Nanobody mutations against a helix-turn-helix transcriptional regulator

Target, a helix-turn-helix transcriptional regulator from the Terrabacteria group (possibly one domain of it): MFAEKLPVIDMQATGRNIEALRRKHHLKVVDVQDFFDFNTPQAIYKWESGRSLPSLENLVALARMYGCSIEEILVIRDHKP

Starting nanobody: EVQLVESGGGVVQPGGSLRLSCAASGSNFIIARTAWYRQAPGKQRELVALITITGSTKSADSVKGRFTISRVNAKDTVYLQMNSLRPEDTALYYCYMRAYLRNSAEDYWGQGTLVTVSS

Computed backbone of the complex, before any changes:
Amino acid sequence: MFAEKLPVIDMQATGRNIEALRRKHHLKVVDVQDFFDFNTPQAIYKWESGRSLPSLENLVALARMYGCSIEEILVIRDHKP
Amino acid sequence: EVQLVESGGGVVQPGGSLRLSCAASGSNFIIARTAWYRQAPGKQRELVALITITGSTKSADSVKGRFTISRVNAKDTVYLQMNSLRPEDTALYYCYMRAYLRNSAEDYWGQGTLVTVSS
């Protein structure tokens, strides 16, 4: 029988990580926008503010761009009852 | 830095198929978007198909349904599968890659591979 402990993504902390990784690499938002060929920077603003998560495909690409793993980008916390 | 090696061009009859490939070599780079462009004699260079790092594509209307762009990121290679070729597809085809090297972007172009659809 599986124990039902569902981890939760901390969206605000993940957003702060995404921004910190970009700044660590001295990249501007427009550089990330160009990397993904996005028409606007809005998706990136939403990721970094914690308002949305990148899709799985976008997480894979961010990890490659920032030279890290997906697990280093995501902040995952155990759910407390 | 980054060198592009194109292949797959040639002469084909109308209705035939060709597959172009373009591989990037070098160190410490990541290919962002990549594309194929073409230029027929007396015409402006035009985008044929583009693929982003995440696999999203767009193509010129004149090739939709006939040409498919794809990429294999582990090989730093982009492909153009060209089916149902027509004489108007005759052109010099150029590989384009936008690559990131140490946090700066550079654009790379191949020297071109000729596709001739004989009529």
């Amino acid at each position: 029988m599986f124990a039902e402990k569902l981890p939760v993504i901390d969206m605000q902390a993940t957003g702060r990580n995404i921004e910190a990784l970009r700044r660590k690499h001295h990249l501007k938002v427009v550089d990330v926008q160009d990397f993904f060929d996005f028409n606007t920077p809005q998706a990136i603003y939403k990721w970094e503010s914690g308002r949305s998560l990148p899709s799985l495909e976008n997480l894979v690409a961010l990890a490659r761009m920032y030279g890290c793993s997906i697990e280093e980008i995501l902040v995952i916390r155990d759910h407390k009852p | 830095e980054v060198q592009l090696v194109e292949s797959g061009g040639g002469v084909v009859q109308p209705g035939g198929s060709l597959r172009l490939s373009c591989a990037a070599s070098g160190s410490n780079f990541i290919i962002a978007r990549t594309a194929w462009y073409r230029q027929a004699p007396g015409k402006q260079r035009e985008l044929v198909a583009l693929i982003t790092i995440t696999g999203s594509t767009k193509s010129a209307d004149s090739v939709k349904g006939r040409f498919t762009i794809s990429r294999v990121n582990a090989k730093d290679t982009v492909y153009l599968q060209m089916n149902s070729l027509r004489p108007e597809d005759t052109a010099l085809y150029y590989c384009y890659m936008r690559a990131y090297l140490r946090n700066s972007a550079e654009d790379y172009w191949g020297q071109g591979t000729l596709v001739t659809v004989s009529s």

The site was mostly helical, with a hydrophobic patch formed by target Phe35, Phe36, Ala61 and Met65, bordered by acidic Asp31, Asp34 and Asp37 and basic Arg64. All structures and binding effects here were computed and would need experimental confirmation. Each step mutated the reference, meaning the best nanobody so far, initially the starting design.

Step 1 set T52Y+T54L against the reference, and predicted binding was far inferior. In CDR2, Thr52 had rested against target Asp37 and Thr54 against target Phe36. The variant could not be placed reliably, so crowding by the larger side chains was only a possible cause.

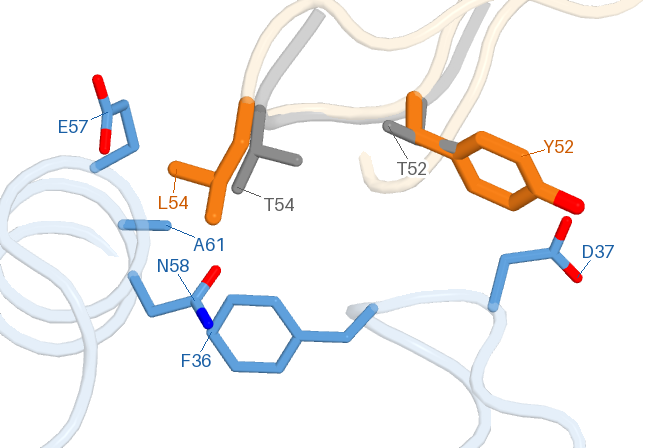
T52Y+T54L overlaid on the reference pose near target Phe36 and Asp37, with old side chains gray, new ones orange and target residues blue. These views use one predicted model apiece and draw its polar contacts as dashes; the text counts only contacts that most of the models share.

In step 2, calculations indicated that T52R+T54I+N103Q strongly disfavored complex formation. It replaced the same threonines and CDR3 Asn103, which had lain against target Leu27. Arginine might have complemented target Asp37, but no dependable binding mode emerged.

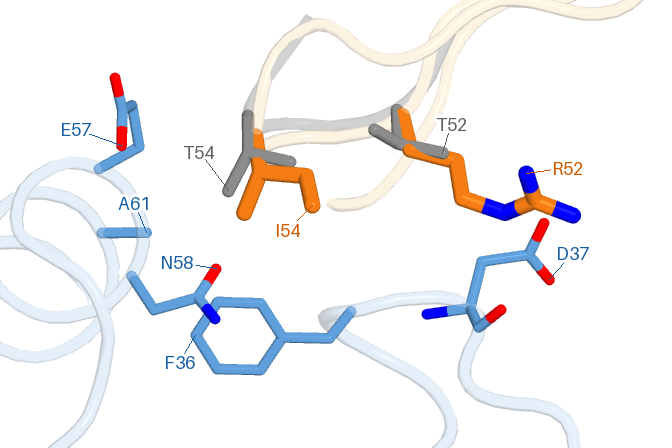
T52R+T54I overlaid on the reference pose near target Phe36, Asp37 and Glu57.

With I30P+R33L, in step 3, the target was expected to be held far more weakly. CDR1 Ile30 had contacted target Phe35, Arg64 and Met65. Binder Arg33 had formed salt bridges with target Asp34 and Asp37 and a hydrogen bond to the Asp34 backbone. Leucine could supply none of these bonds, and proline may have distorted the loop, though the variant's placement was uncertain.

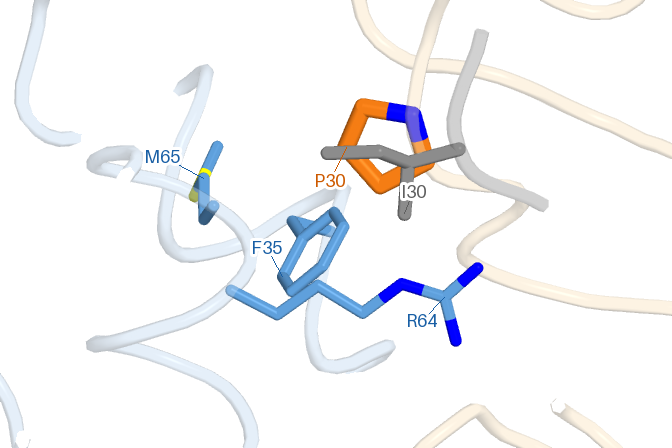
I30P overlaid on the reference pose beside target Phe35, Arg64 and Met65.

Modelled binding after T52E+I53P, step 4, was far weaker. The complex was poorly defined, but glutamate plausibly repelled target Asp37, while proline may have cost the packing of binder Ile53 against target Phe35 and Ala61.

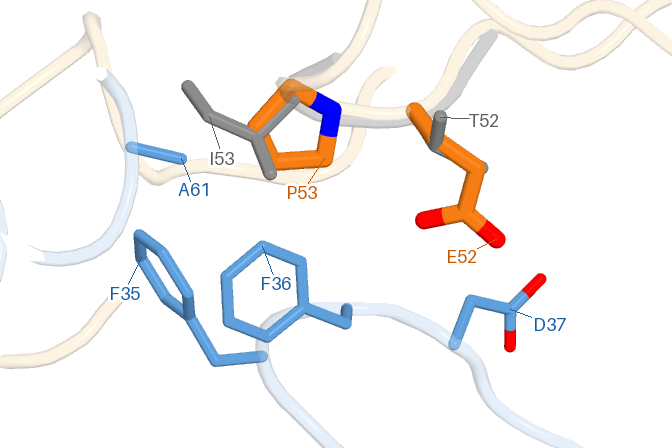
T52E+I53P overlaid on the reference pose near target Phe35, Asp37 and Ala61.

Step 5 compared I30N+T54K with the reference and found predicted binding far inferior. No convincing complex formed. Binder Ile30 and Thr54 had faced target Phe35 and Phe36, respectively, where an amide and a charged amine were probably costly to bury.

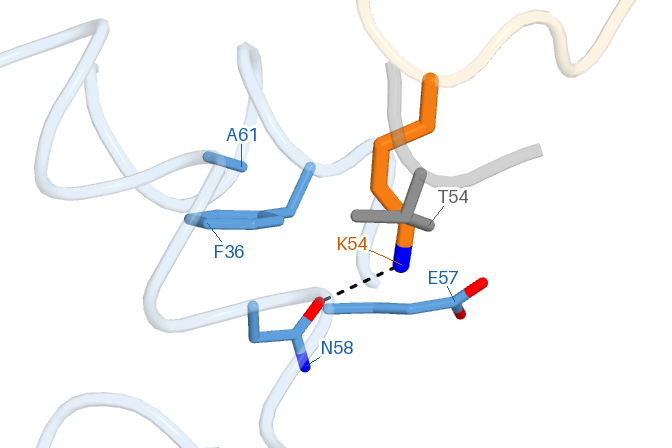
T54K with target Phe36, Glu57, Asn58 and Ala61.

In step 6, N28D+T52S+L101R was calculated to be roughly neutral toward complex formation. Binder positions 28 and 101 had no persistent target contact before or after. Ser52, lacking threonine's methyl group, only brushed target Phe36 and Asp37, suggesting that the earlier packing on Asp37 mattered little. The starting design remained the reference.

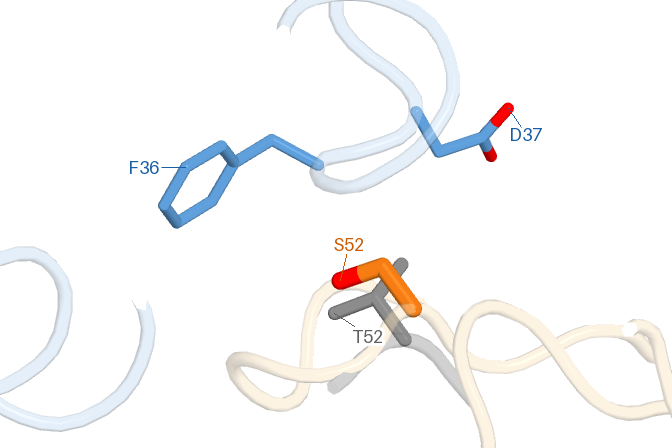
T52S beside target Phe36 and Asp37.

With Y100W+A105G, in step 7, the target was predicted to be held more tightly, and this variant became the reference. CDR3 Tyr100 had hydrogen-bonded to target Asp34 and the Asp31 backbone while contacting Phe35 and Met65. Trp100 gave up those bonds and packed against all these residues. Gly105 lost alanine's faint contact with target Asp34, and the salt bridge from binder Asp76 to target Arg64 disappeared. The broader indole ring may have outweighed these losses, although neither mutation was tested alone.

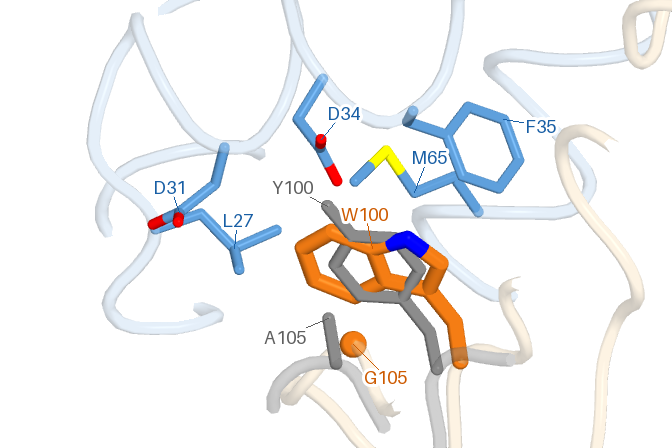
Y100W+A105G with target Asp31, Asp34, Phe35 and Met65.

Computed binding after L50V+I53V, step 8, was weaker. Binder Val50 lost leucine's marginal contact with target Asp37. Val53 kept isoleucine's contacts with target Phe35 and Phe36 and added Ala61, while binder Thr54 reached target Asn58. These contacts did not readily explain the decline.

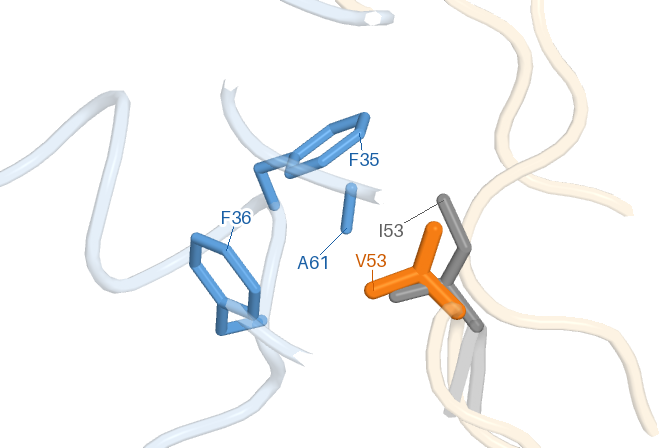
I53V with target Phe35, Phe36 and Ala61.

Step 9 set F29D+I30Y against the reference, and predicted binding was far inferior. Binder Phe29 had grazed target Arg64, whereas Asp29 made a backbone hydrogen bond to it. Tyr30 retained isoleucine's contacts with target Phe35 and Arg64. Despite added contacts elsewhere, binder Arg98 and Trp100 lost packing on target Asp34 and Asp31, respectively, suggesting an unfavorable shift across the interface.

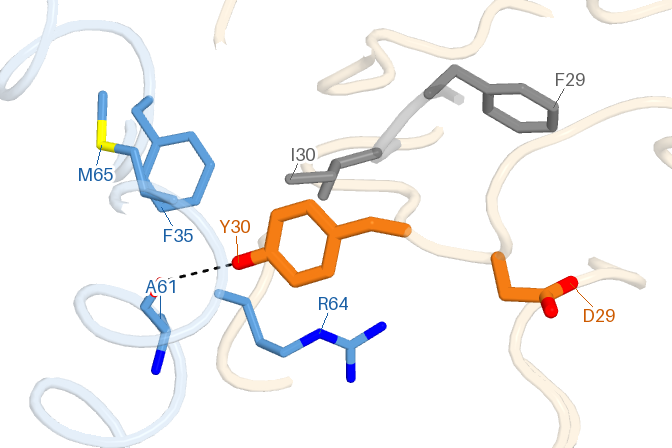
F29D+I30Y with target Phe35, Arg64 and Met65.

In step 10, calculations indicated that A32I+I53F disfavored complex formation. Binder Ile32 met target Phe35 as alanine had, but Phe53 traded target Phe35 and Phe36 for Ala61, and binder Trp100 lost its packing on target Asp31. The hydrophobic patch may have lacked room for the combined bulk.

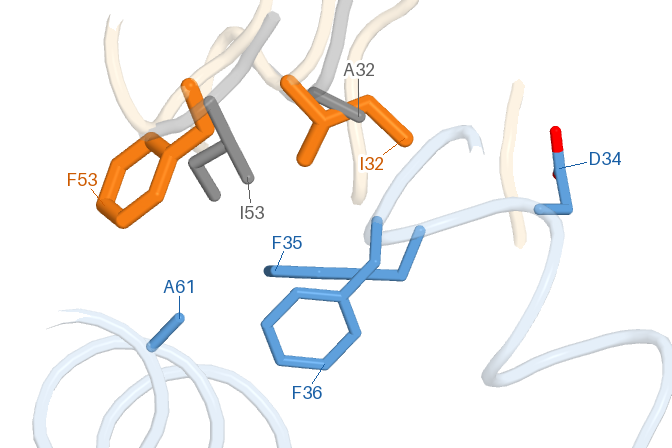
A32I+I53F with target Phe35, Phe36 and Ala61.

With F29D+R33S, in step 11, the expected hold on the target was far weaker. Binder Phe29 had been peripheral, but serine at position 33 lacked the reach and charge to bridge target Asp34 and Asp37. That loss was a plausible cause, although no reliable structure emerged and F29D had also featured in an earlier decline.

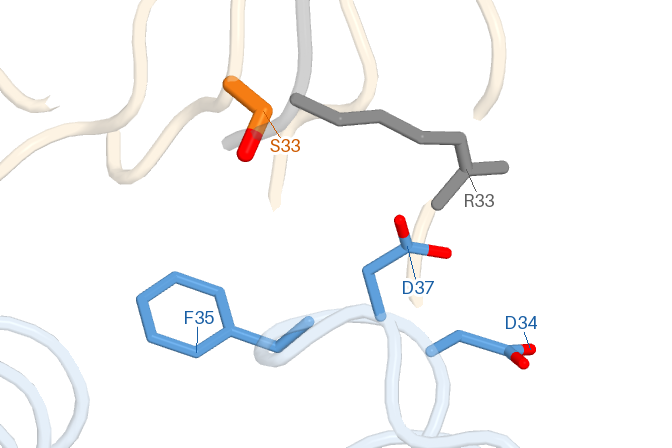
R33S with target Asp34, Phe35 and Asp37.

Modelled binding after R33H+I53L+N103K, step 12, was much weaker, and the variant's position was unresolved. Mostly neutral histidine probably replaced binder Arg33 poorly at the target aspartates. Leucine also changed the shape facing target Phe35 and Phe36, and lysine added charge where binder Asn103 had skimmed target His25, His26 and Leu27.

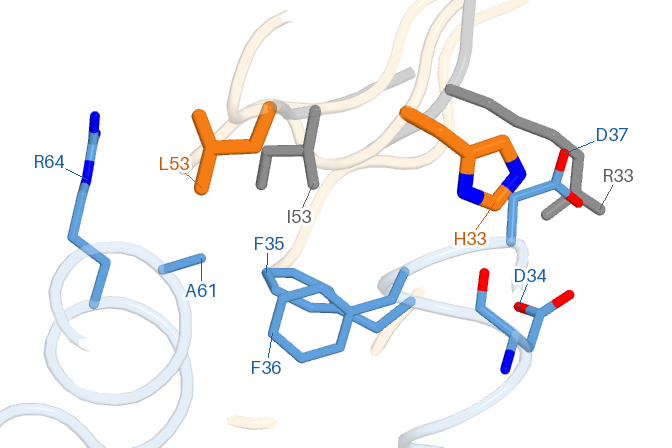
R33H+I53L with target Asp34, Phe35, Phe36 and Asp37.

Step 13 compared T54A+W100M+N103S with the reference and found predicted binding far inferior. Every replacement was smaller, so the binder probably covered less of target Phe36 at position 54 and less of target Phe35 and Met65 at position 100. No trustworthy complex was available to confirm this.

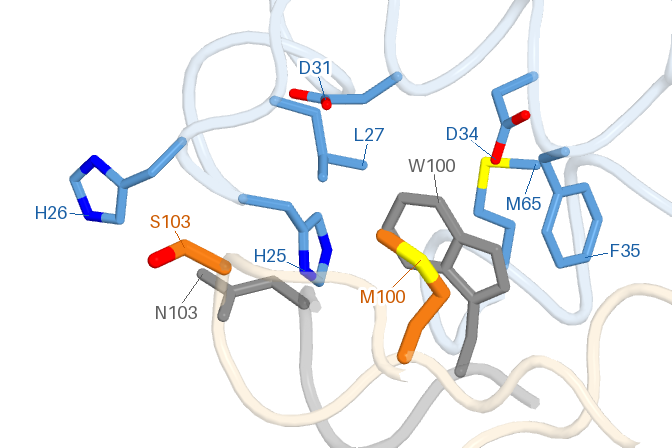
W100M+N103S with target His26, Leu27, Asp34, Phe35 and Met65.

In step 14, R33N+R98K+N103H was calculated to disfavor complex formation strongly, leaving the new contacts uncertain. Asparagine removed the charge of binder Arg33, and lysine replaced CDR3 Arg98, which had also formed a salt bridge with target Asp34. Disturbing this network probably mattered more than changing the lightly engaged binder Asn103.

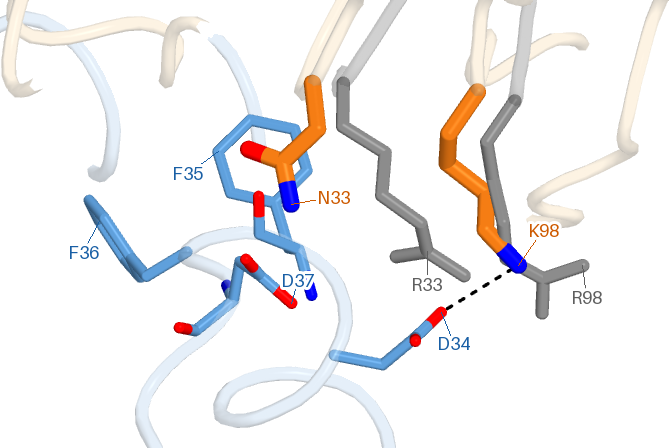
R33N+R98K with target Asp34 and Asp37.

With I30F+R33K+T52S, in step 15, the target was predicted to be held far more weakly. Binder Lys33 preserved the salt bridges but lost the hydrogen bond to the target Asp34 backbone. Phe30 added target Met65 to isoleucine's contacts, and Ser52 remained marginal. Binder Lys58 gained a salt bridge to target Asp37 and Asn103 a hydrogen bond to target His25, but the CDR3 packing losses of step 9 recurred. Since T52S had been tolerated earlier, I30F and R33K were the likelier causes.

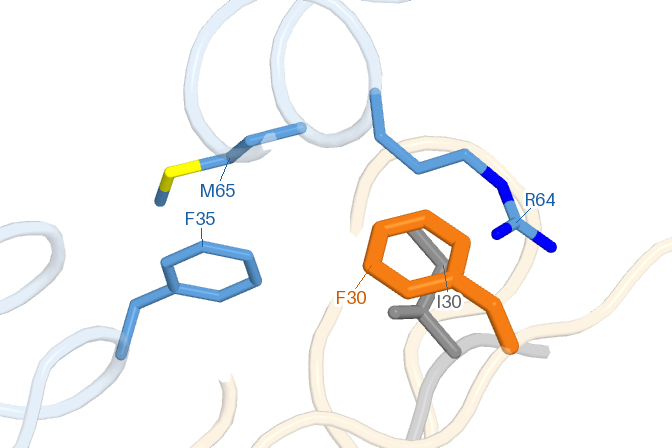
I30F with target Phe35, Arg64 and Met65.

Computed binding after F29W+S104V+D107S, step 16, was stronger, and this variant became the reference. None of the new residues steadily touched the target, and of the old ones only Phe29 had grazed it. Elsewhere, binder Trp100 gained a hydrogen bond to target Asp34, and binder Arg33 and Asn103 settled against target Asp37 and His26, respectively, while binder Arg98 lost packing on target Asp34. The benefit seemed indirect, perhaps arising from loop shape or from less negative charge approaching an acidic site.

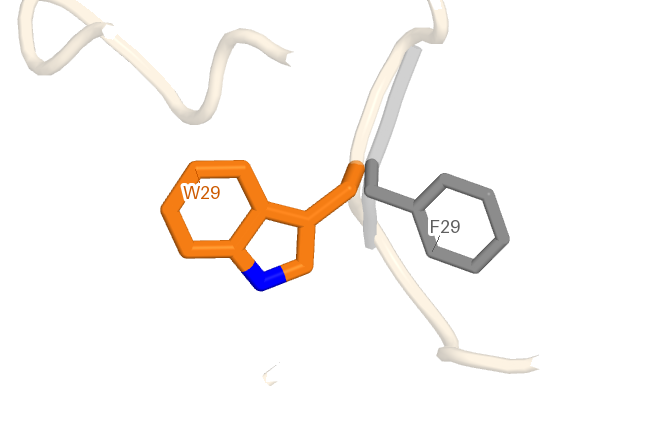
F29W, with no target residue near enough to be drawn.

Step 17 set I30F+T52D+W100Y against the new reference, and predicted binding was far inferior. Binder Trp100 had spanned target Leu27, Asp31, Asp34, Phe35 and Met65. The variant had no well-defined placement, but a smaller ring there, extra bulk at binder position 30 and an aspartate near target Asp37 could each have contributed.

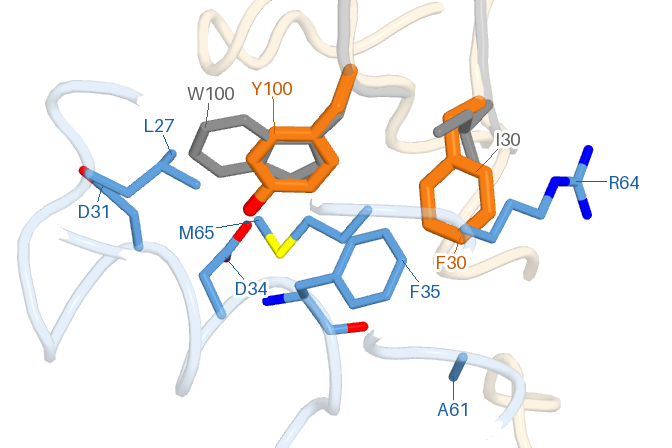
I30F+W100Y overlaid on the reference pose near target Asp34, Phe35, Arg64 and Met65.

The best design came from step 16 and carried F29W+Y100W+S104V+A105G+D107S. Its predicted binding was far better than that of the start, with moderate confidence in the modelled interface.

Final nanobody: EVQLVESGGGVVQPGGSLRLSCAASGSNWIIARTAWYRQAPGKQRELVALITITGSTKSADSVKGRFTISRVNAKDTVYLQMNSLRPEDTALYYCYMRAWLRNVGESYWGQGTLVTVSS

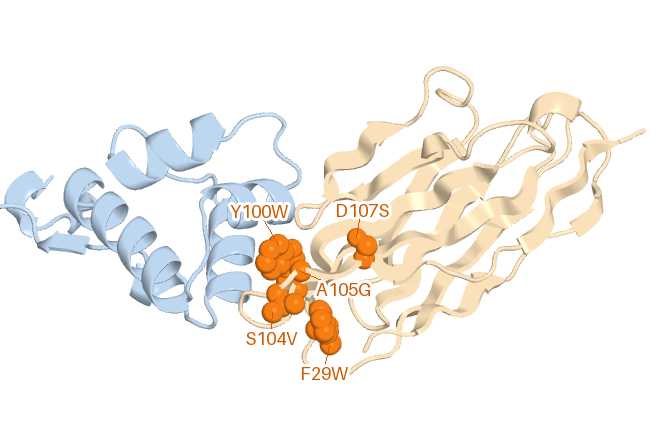
The final complex, with the target pale blue, the binder pale orange and side chains that differ from the start as orange spheres.

Overall, the predictions favored a binder with fitted hydrophobic packing beside positive charge. Binder Ile30, Ala32 and Ile53 covered target Phe35, compact Thr54 met target Phe36 and Glu57, and Trp100 supplied a broad aromatic surface with a hydrogen bond to target Asp34. Binder Arg33 bridged target Asp34 and Asp37, supported by binder Arg98 at the former and Lys58 at the latter. Because mutations always came in groups, individual preferences remained inferences. With that limit, the predictions argued against replacing binder Arg33, even with lysine, against aromatic, polar or proline residues at position 30, against reshaping Ile53 or Thr54, and against bulky or charged residues at position 52.